User: The target is PRTRC system protein C.

Target sequence: MSLTVQQLTREFIYNGMTLMDPGPAFSTDQVRDMYTAQYPELTTATVDGPVHNGTVMRYTFVRAAGAKGCHA

Starting minibinder: SLPNVAVVTRPTIDEKKGILTDRIELTVDGKTAVFTKTVKFKLGKPVVVVVFWNPDPDDPDLKVRFQQPYLVTEN

Predicted complex (target, then binder):
Amino acid sequence: MSLTVQQLTREFIYNGMTLMDPGPAFSTDQVRDMYTAQYPELTTATVDGPVHNGTVMRYTFVRAAGAKGCHA
Amino acid sequence: SLPNVAVVTRPTIDEKKGILTDRIELTVDGKTAVFTKTVKFKLGKPVVVVVFWNPDPDDPDLKVRFQQPYLVTEN
């Protein structure tokens, strides 16, 4: 039996967009927090995943449901 | 401003024990340290190796958290 170890690349998805990974020094929560400057709704978002396909580990930022859209 | 971080990793597998051992060299602004981390794995499920390092305790902006996900599969 032989085993293969593959390094996975992180991929961050929000609203169908792929966001750039700022580097391995940042946790997934820190990446979300960094992007709150551009997307303030991510403050309450959850990090969904990871989902992998053999080369990529995909994290999806999921904003709170519309009931939490009390933006007033 | 983010620190410049360079990484060299050397993962190895002990199939009998189901562990991945990763030798990680981190370089932050010219300072290098080597870490050895072990994690248990299952085939087809990603594992994440995490290293924390502060190369200069007088400069908290240099503190790094390195994460490297791996996937172990059977050929």
């Amino acid at each position: 039996m032989s085993l293969t170890v593959q390094q996975l690349t992180r991929e961050f998805i929000y609203n169908g967009m792929t966001l750039m990974d700022p580097g391995p020094a940042f946790s997934t929560d820190q990446v979300r927090d960094m992007y709150t400057a551009q997307y303030p709704e991510l403050t309450t978002a959850t990090v969904d995943g990871p989902v992998h396909n053999g080369t990529v580990m995909r994290y999806t930022f999921v904003r709170a449901a519309g009931a939490k859209g009390c933006h007033a | 401003s983010l620190p410049n971080v360079a990484v060299v990793t050397r993962p190895t597998i002990d199939e009998k024990k189901g562990i991945l051992t990763d030798r990680i060299e981190l370089t932050v602004d010219g300072k290098t340290a080597v870490f050895t981390k072990t994690v248990k794995f299952k085939l087809g499920k990603p594992v994440v190796v995490v290293v924390f390092w502060n190369p200069d305790p007088d400069d908290p902006d240099l503190k790094v958290r390195f994460q490297q996900p791996y996937l172990v599969t059977e050929n």

The structures and binding changes discussed here are computed predictions, not measurements.

The binder's R65 rests against target S27. After R65N, how well does it bind?

Model: Probably better than before, so this variant becomes the template, the design on which further substitutions are made. N65, in the binder's last strand, forms a backbone hydrogen bond with target A25, and binder P69 gains contact with target R10. The new residue may let the two backbones settle closer together.

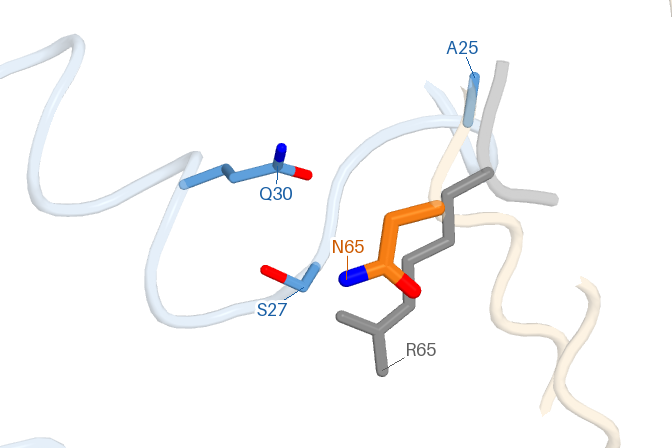
R65N near target A25, S27 and Q30, with the old side chain gray, the new one orange and target residues blue. Here and below, any dashes link polar atoms that lie close in one sampled model; a bond that most other predictions lack is treated as absent in the text.

User: In the binder's loops, L43 touches target L3, and N75 hydrogen-bonds to target S2 and T4. Would L43V+N75S be preferred over the template?

Model: No, neither is predicted to bind better, and the template stays. V43 still touches L3, and S75 still bonds to S2. Binder T73 takes up hydrogen bonding to T4 as position 75 gives it up, which may even out the exchange.

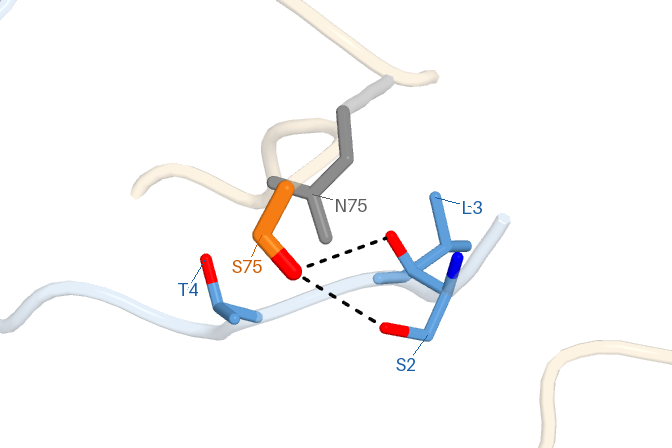
N75S beside target S2, L3 and T4.

User: Binder N65 bonds to target A25, while P69 pairs with the backbone of target L8 and touches L8, R10 and M57. Suppose N65M+P69D were present. Would this be a poorer binder?

Model: Yes, it is predicted to be poorer. M65 touches target S27 and Q30 but loses the A25 bond. D69 gains a hydrogen bond to target Y59 and loses R10, and binder Q68 no longer bonds to target Q7. Weaker backbone pairing or a charge beside nonpolar L8 and M57 could be responsible.

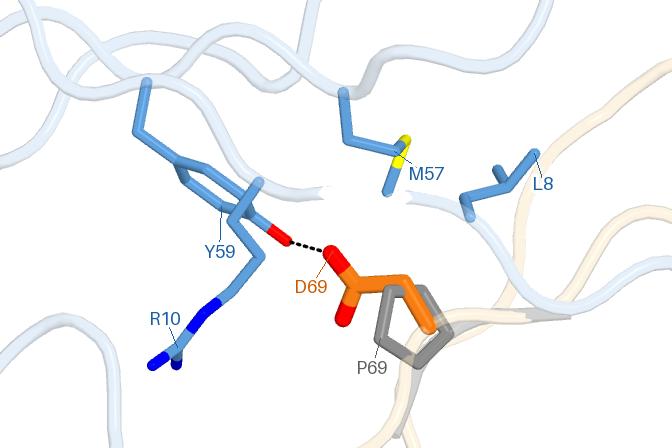
P69D among target L8, R10, M57 and Y59.

User: Binder V64 lies against A25 in a target loop. How does the binder fare after V64Y?

Model: Probably about as well as before, so V64 stays. The tyrosine reaches target F26 as well as A25, but binder V5 leaves A25 and binder N75 loses its bond to target T4. The gain and losses may cancel.

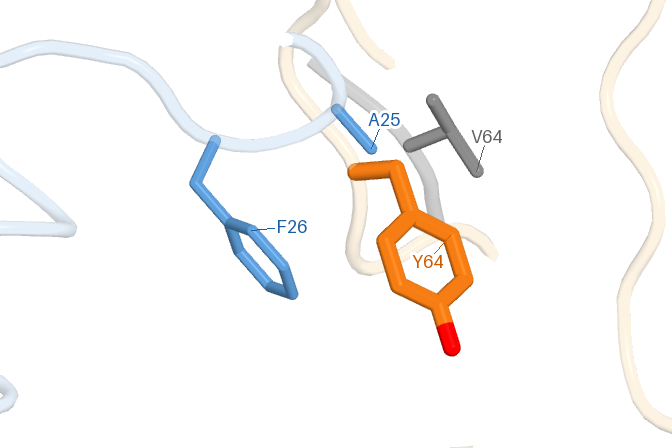
V64Y beside target A25 and F26.

User: Binder L43 touches target L3, and E74, near the chain's end, touches target M1 and L3. Would L43K+E74D be preferred over the template?

Model: Yes, it is predicted to bind better and becomes the template. K43 keeps the L3 contact, plausibly through its hydrocarbon stem, while D74 only grazes target S2 and L3. A shorter acid may fit more easily beside the target's N-terminus, though either substitution could supply the gain.

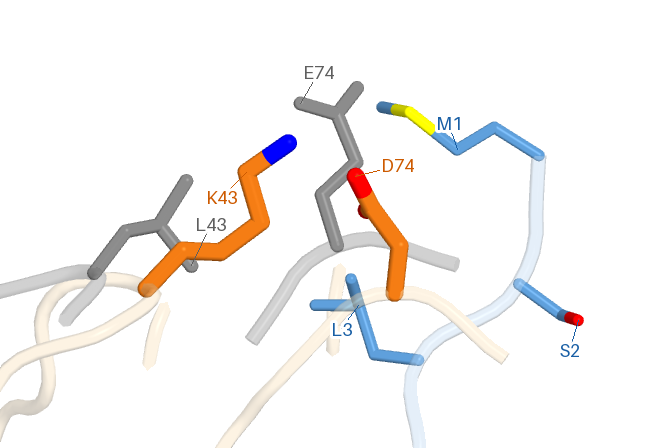
E74D and L43K near target M1, S2 and L3.

User: Binder N65 now bonds to the backbones of target A25 and S27 and also to Q30, while D74 skims target S2 and L3. Would N65K+D74E make a poorer binder?

Model: Yes, a far poorer one in the prediction. K65 loses those bonds, and E74 again lies against target M1 and L3. Binder Q67 also loses its bond to target T28, and P69 its contact with target R10. The strand seems to loosen around position 65, but the cause could lie at either site.

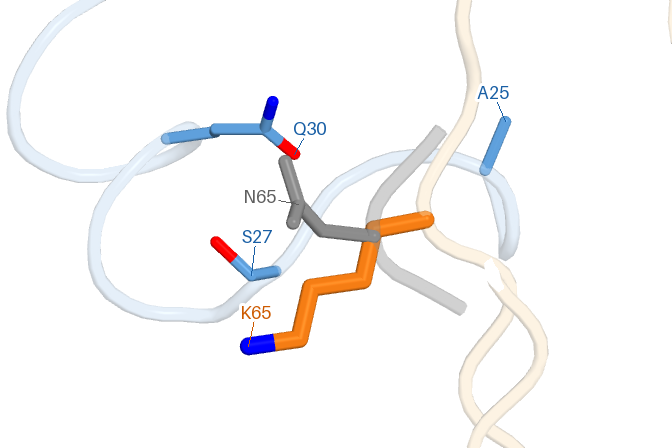
N65K near target A25, S27 and Q30.

User: Binder D74 makes only that glancing contact with target S2 and L3. After D74I alone, how well does the design bind?

Model: Probably far less well. The variant cannot be placed reliably on the target, so its contacts are unknown. This position may favor a small polar or acidic residue over a branched hydrophobic one, although the aspartate's sparse contacts do not explain so large a drop.

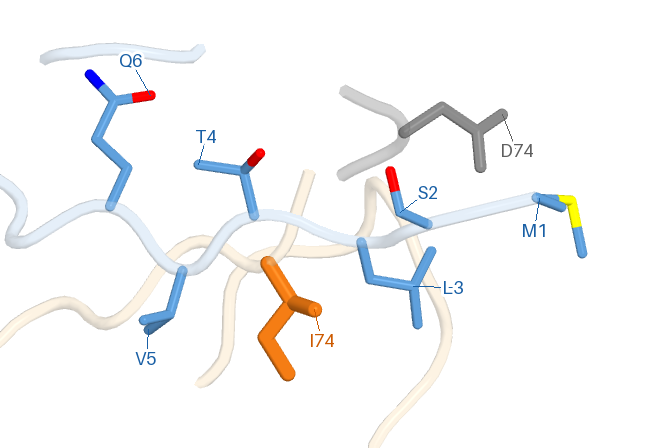
D74I laid onto the template's pose, beside target residues M1 to Q6.

User: N65R+D74E restores two starting residues, replacing the asparagine bonded to target A25, S27 and Q30 and the aspartate near target S2 and L3. Would it be preferred?

Model: No, the template is expected to bind far better. R65 merely rests on S27, and E74 returns to target M1 and L3. The bonds from binder Q67 to target T28 and from Q68 to target Q7 disappear. Lost hydrogen bonds may matter, but this variant and N65K+D74E share the glutamate, making it a suspect too.

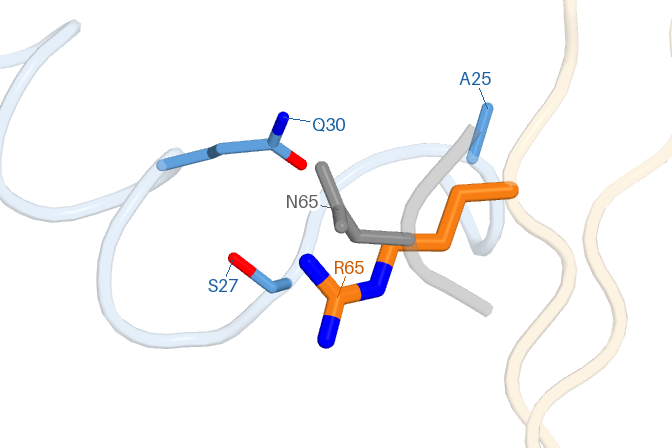
N65R near target A25, S27 and Q30.

User: L2, in the binder's opening loop, nestles against target F26 and M34. Suppose L2K were present. Would binding suffer?

Model: Yes, predicted binding is weaker. K2 finds no lasting contact with the target. The aromatic ring and methionine offer a greasy patch that suits leucine, whereas a charged lysine probably prefers water.

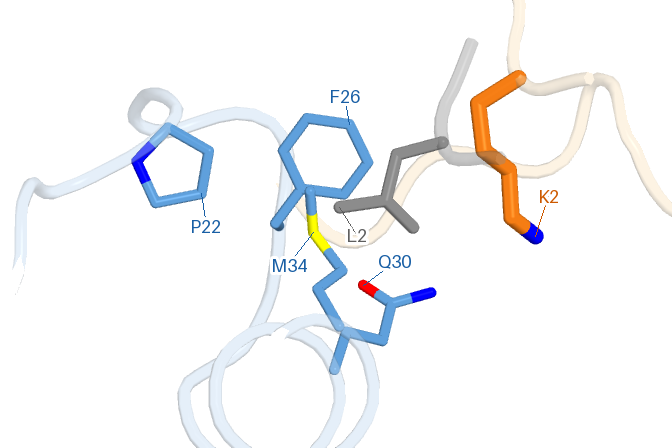
L2K with target P22, F26, Q30 and M34.

User: Binder Q67 bonds to the backbones of target P24 and T28, and T73 pairs with target T4. How well does Q67N+T73S bind?

Model: Probably less well than the template. Both positions keep their backbone pairing, and S73 adds a bond to T4, but N67 loses T28. Asparagine may be too short to reach it, although losing threonine's preference for strands could also contribute.

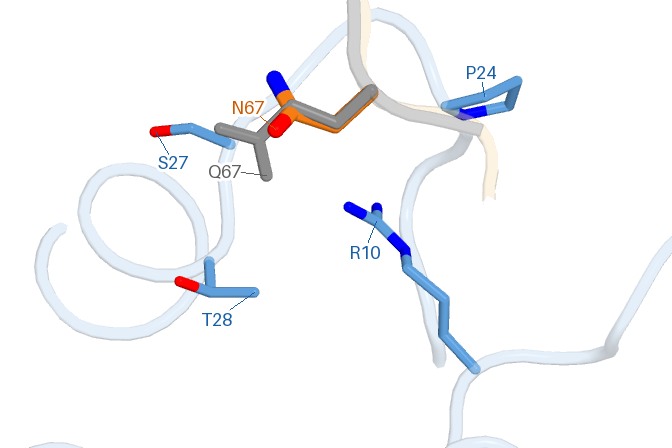
Q67N among target R10, P24, S27 and T28.

User: V7, in the binder's first strand, sits against target P24. Would V7E be preferred over the template?

Model: No, the template is predicted to bind better. E7 hardly reaches P24. Binder N65 shifts its packing from target Q30 to S27, and Q67 loses its bond to target T28. A carboxylate is probably a poor partner for the nonpolar proline ring.

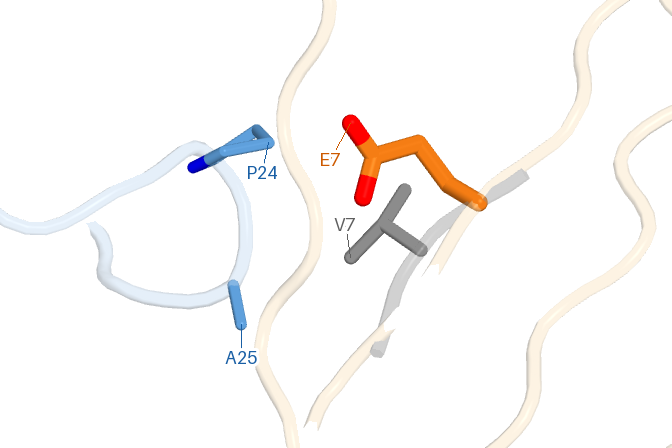
V7E beside target P24 and A25.

User: Binder L71 pairs with the backbone of target Q6 and touches L8 and G54, while V72 touches target L3. With L71D+V72A, would the binder be poorer?

Model: Yes, far poorer by prediction, with no dependable bound arrangement to inspect. Aspartate would put a charge against a nonpolar surface, and alanine would cover less of L3. Either could undermine the strand pairing.

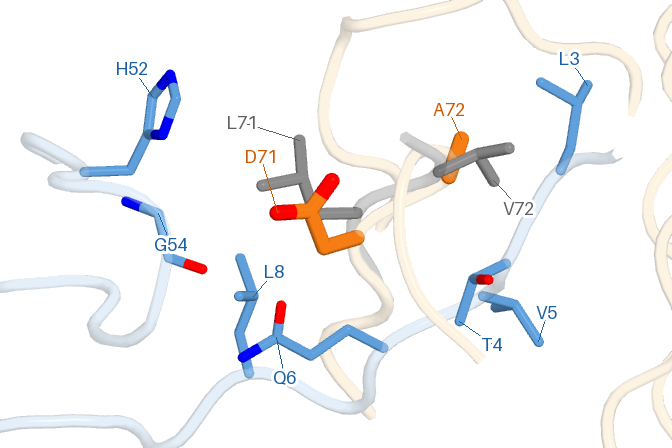
L71D+V72A laid onto the template's pose, near target L3, Q6, L8, H52 and G54.

User: In the binder's fourth strand, V48 just brushes target M57 and F52 has no consistent target contact. After V48T+F52E, how well does it bind?

Model: Probably better, and this becomes the template. Neither new residue keeps a contact with the target, while binder L71 shifts from target G54 to H52. The contacts do not readily explain the gain. An indirect effect on the binder's sheet is possible, from either substitution.

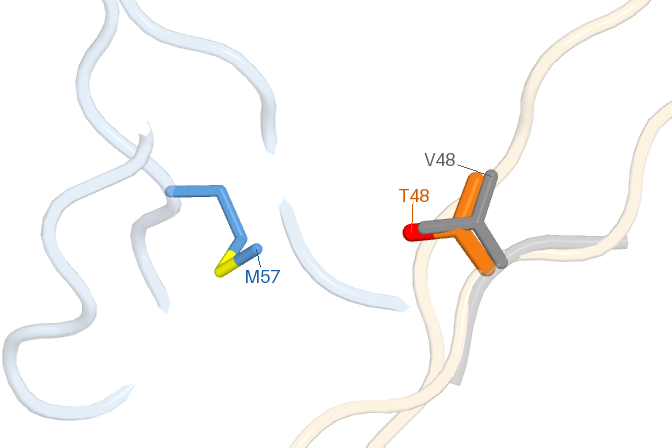
V48T near target M57.

User: Binder I13, in the first strand, covers target L3 and V5, and F66 lies on target P24. Would I13L+F66L be preferred?

Model: No, the template is expected to bind far better. Both leucines keep the same partners, and binder L71 regains target G54, so the contacts leave the drop unexplained. Shape may matter: isoleucine's branching suits a strand, and an aromatic face stacks well on proline.

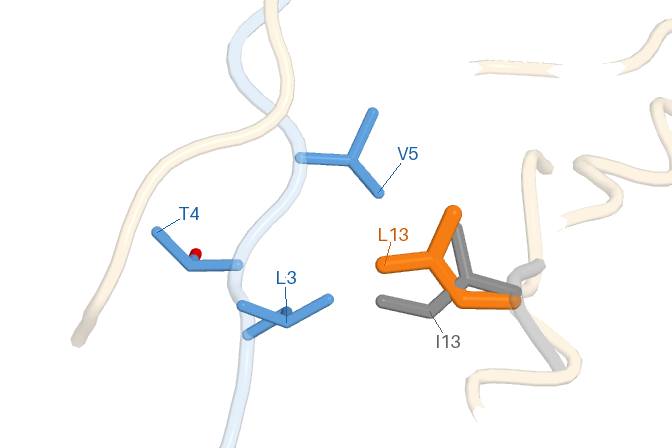
I13L beside target L3, T4 and V5.

User: Binder N65 still bonds to target A25, S27 and Q30. Suppose N65K were present alone. Would this be a poorer binder?

Model: No, probably about as good, and the template keeps N65. Here K65 preserves the backbone bonds to A25 and S27, while binder K63 and Q67 gain bonds to target Q30 and R10, respectively. Backbone pairing may thus matter more than asparagine itself. This adds suspicion to D74E in the earlier pair, though the template has since changed.

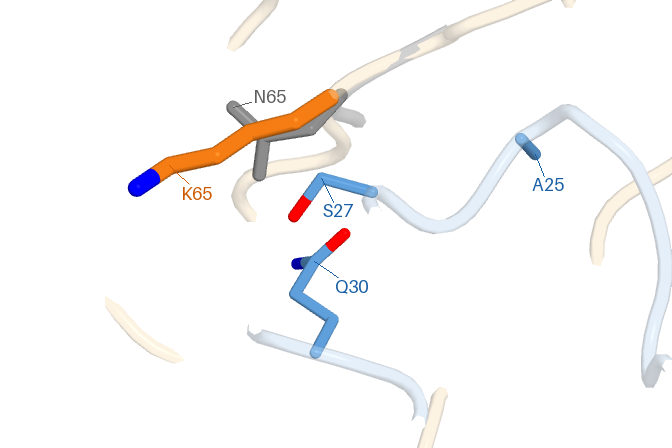
N65K beside target A25, S27 and Q30.

User: Binder V72, in the last strand, leans on target L3. How well does the design bind after V72L?

Model: Probably less well. L72 touches target V5 instead of L3, and binder N75 gains a bond to target T4. The compact, branched valine seems better shaped to hold L3 beside the paired strands.

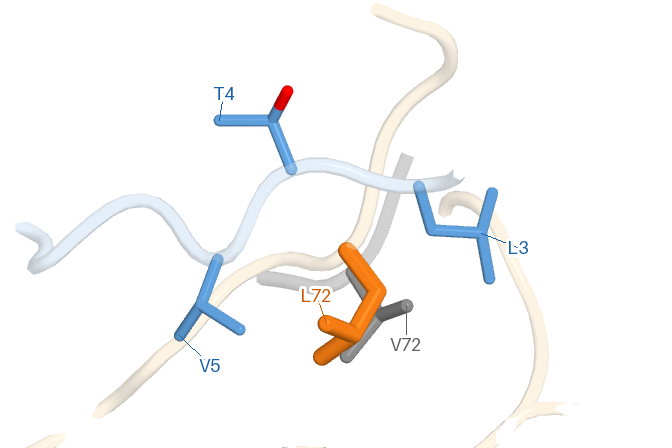
V72L beside target L3, T4 and V5.

User: Binder I13 contacts target L3 and V5, and loop residue P46 sits among target L8, H52 and M57. Would I13Q+P46M be preferred?

Model: No, the predictions strongly favor the template. Q13 keeps both partners, but M46 loses H52. Binder E15 loses its contact with target S2 and its bond to L3, and N65 loses its backbone bond to target S27. A polar amide on a nonpolar patch, or a loop without proline's rigidity, could unsettle the interface.

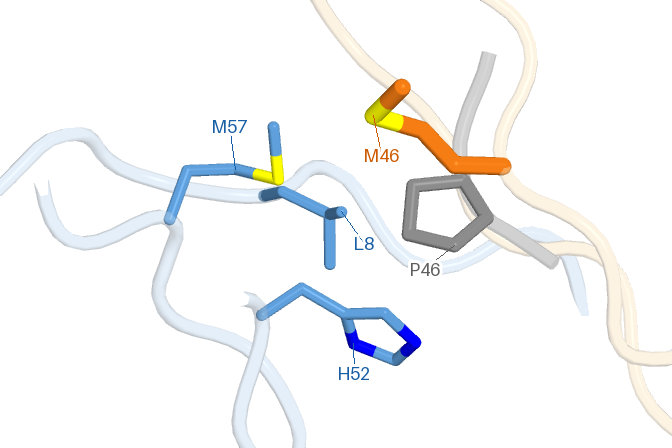
P46M among target L8, H52 and M57.

User: Binder K63, in the loop before the last strand, only grazes target Q30. Would K63L make a poorer binder?

Model: Yes, the predicted loss is large. L63 has no lasting target contact, and binder L71 picks up target G54. These small shifts do not account for the result, though an exposed loop may simply suit lysine better than leucine.

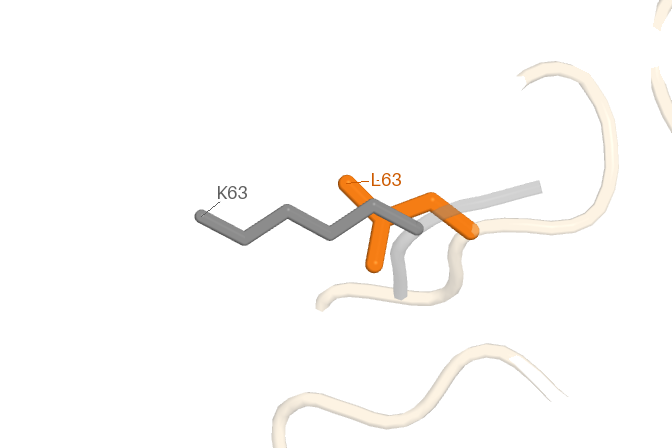
K63L, with no target residue close enough to be drawn.

User: Binder K63 skims target Q30, and F66 rests on target P24. After K63R+F66R, how well does the design bind?

Model: Probably far less well. R63 makes no steady contact, and R66 only brushes target Q7, P24 and A25. Binder Q67 loses its backbone bond to P24, while L2 and E15 leave target M34 and S2, respectively. Losing the ring against P24 is a plausible cause, but K63R may contribute.

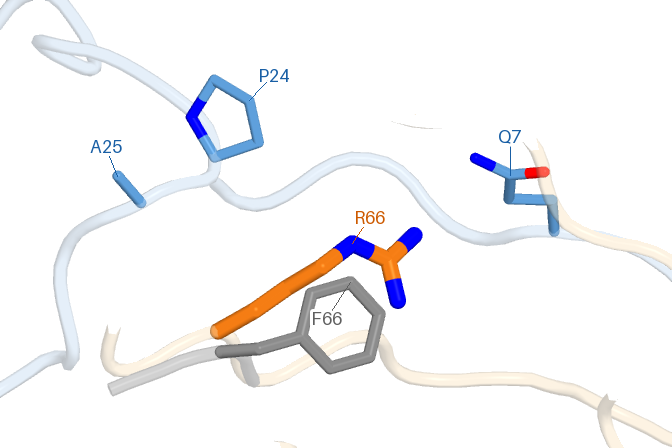
F66R near target Q7, P24 and A25.

User: Which design is best overall, and what does this target want from a binder?

Model: The best carries L43K+V48T+F52E+R65N+E74D and is predicted to bind far better than the start, with a confidently modelled interface.

Final sequence: SLPNVAVVTRPTIDEKKGILTDRIELTVDGKTAVFTKTVKFKKGKPVTVVVEWNPDPDDPDLKVNFQQPYLVTDN

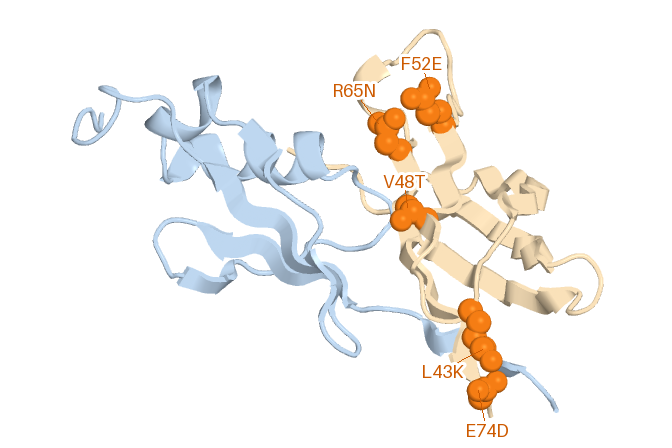
The final complex, with the target pale blue, the binder pale orange and side chains that differ from the start as orange spheres.

The predictions favor an extended binder strand held by backbone hydrogen bonds. Binder P69, L71, T73 and N75 pair with target L8, Q6, T4 and S2, while N65 and Q67 hold the target loop from P24 to S27. Position 65 takes asparagine, or lysine where that pairing survives, and glutamine at 67 has the reach for target T28.

Around the strand, they favor well-fitted nonpolar side chains: leucine at 2 for target F26 and M34, valine at 7 for target P24, and valine at 72 for target L3. Binder I13, P46, F66, P69 and L71 also look worth keeping, though each is changed only in a pair. At the margins, they favor the binder's polar K63 and D74, along with K43, T48 and E52, whose individual contributions are unresolved.

They disfavor charges facing the target's nonpolar patches, hydrophobic replacements at binder 63 and 74, and probably glutamate at 74. Even a conservative substitution such as V72L can weaken predicted binding, and a residue with few contacts is not necessarily free to change.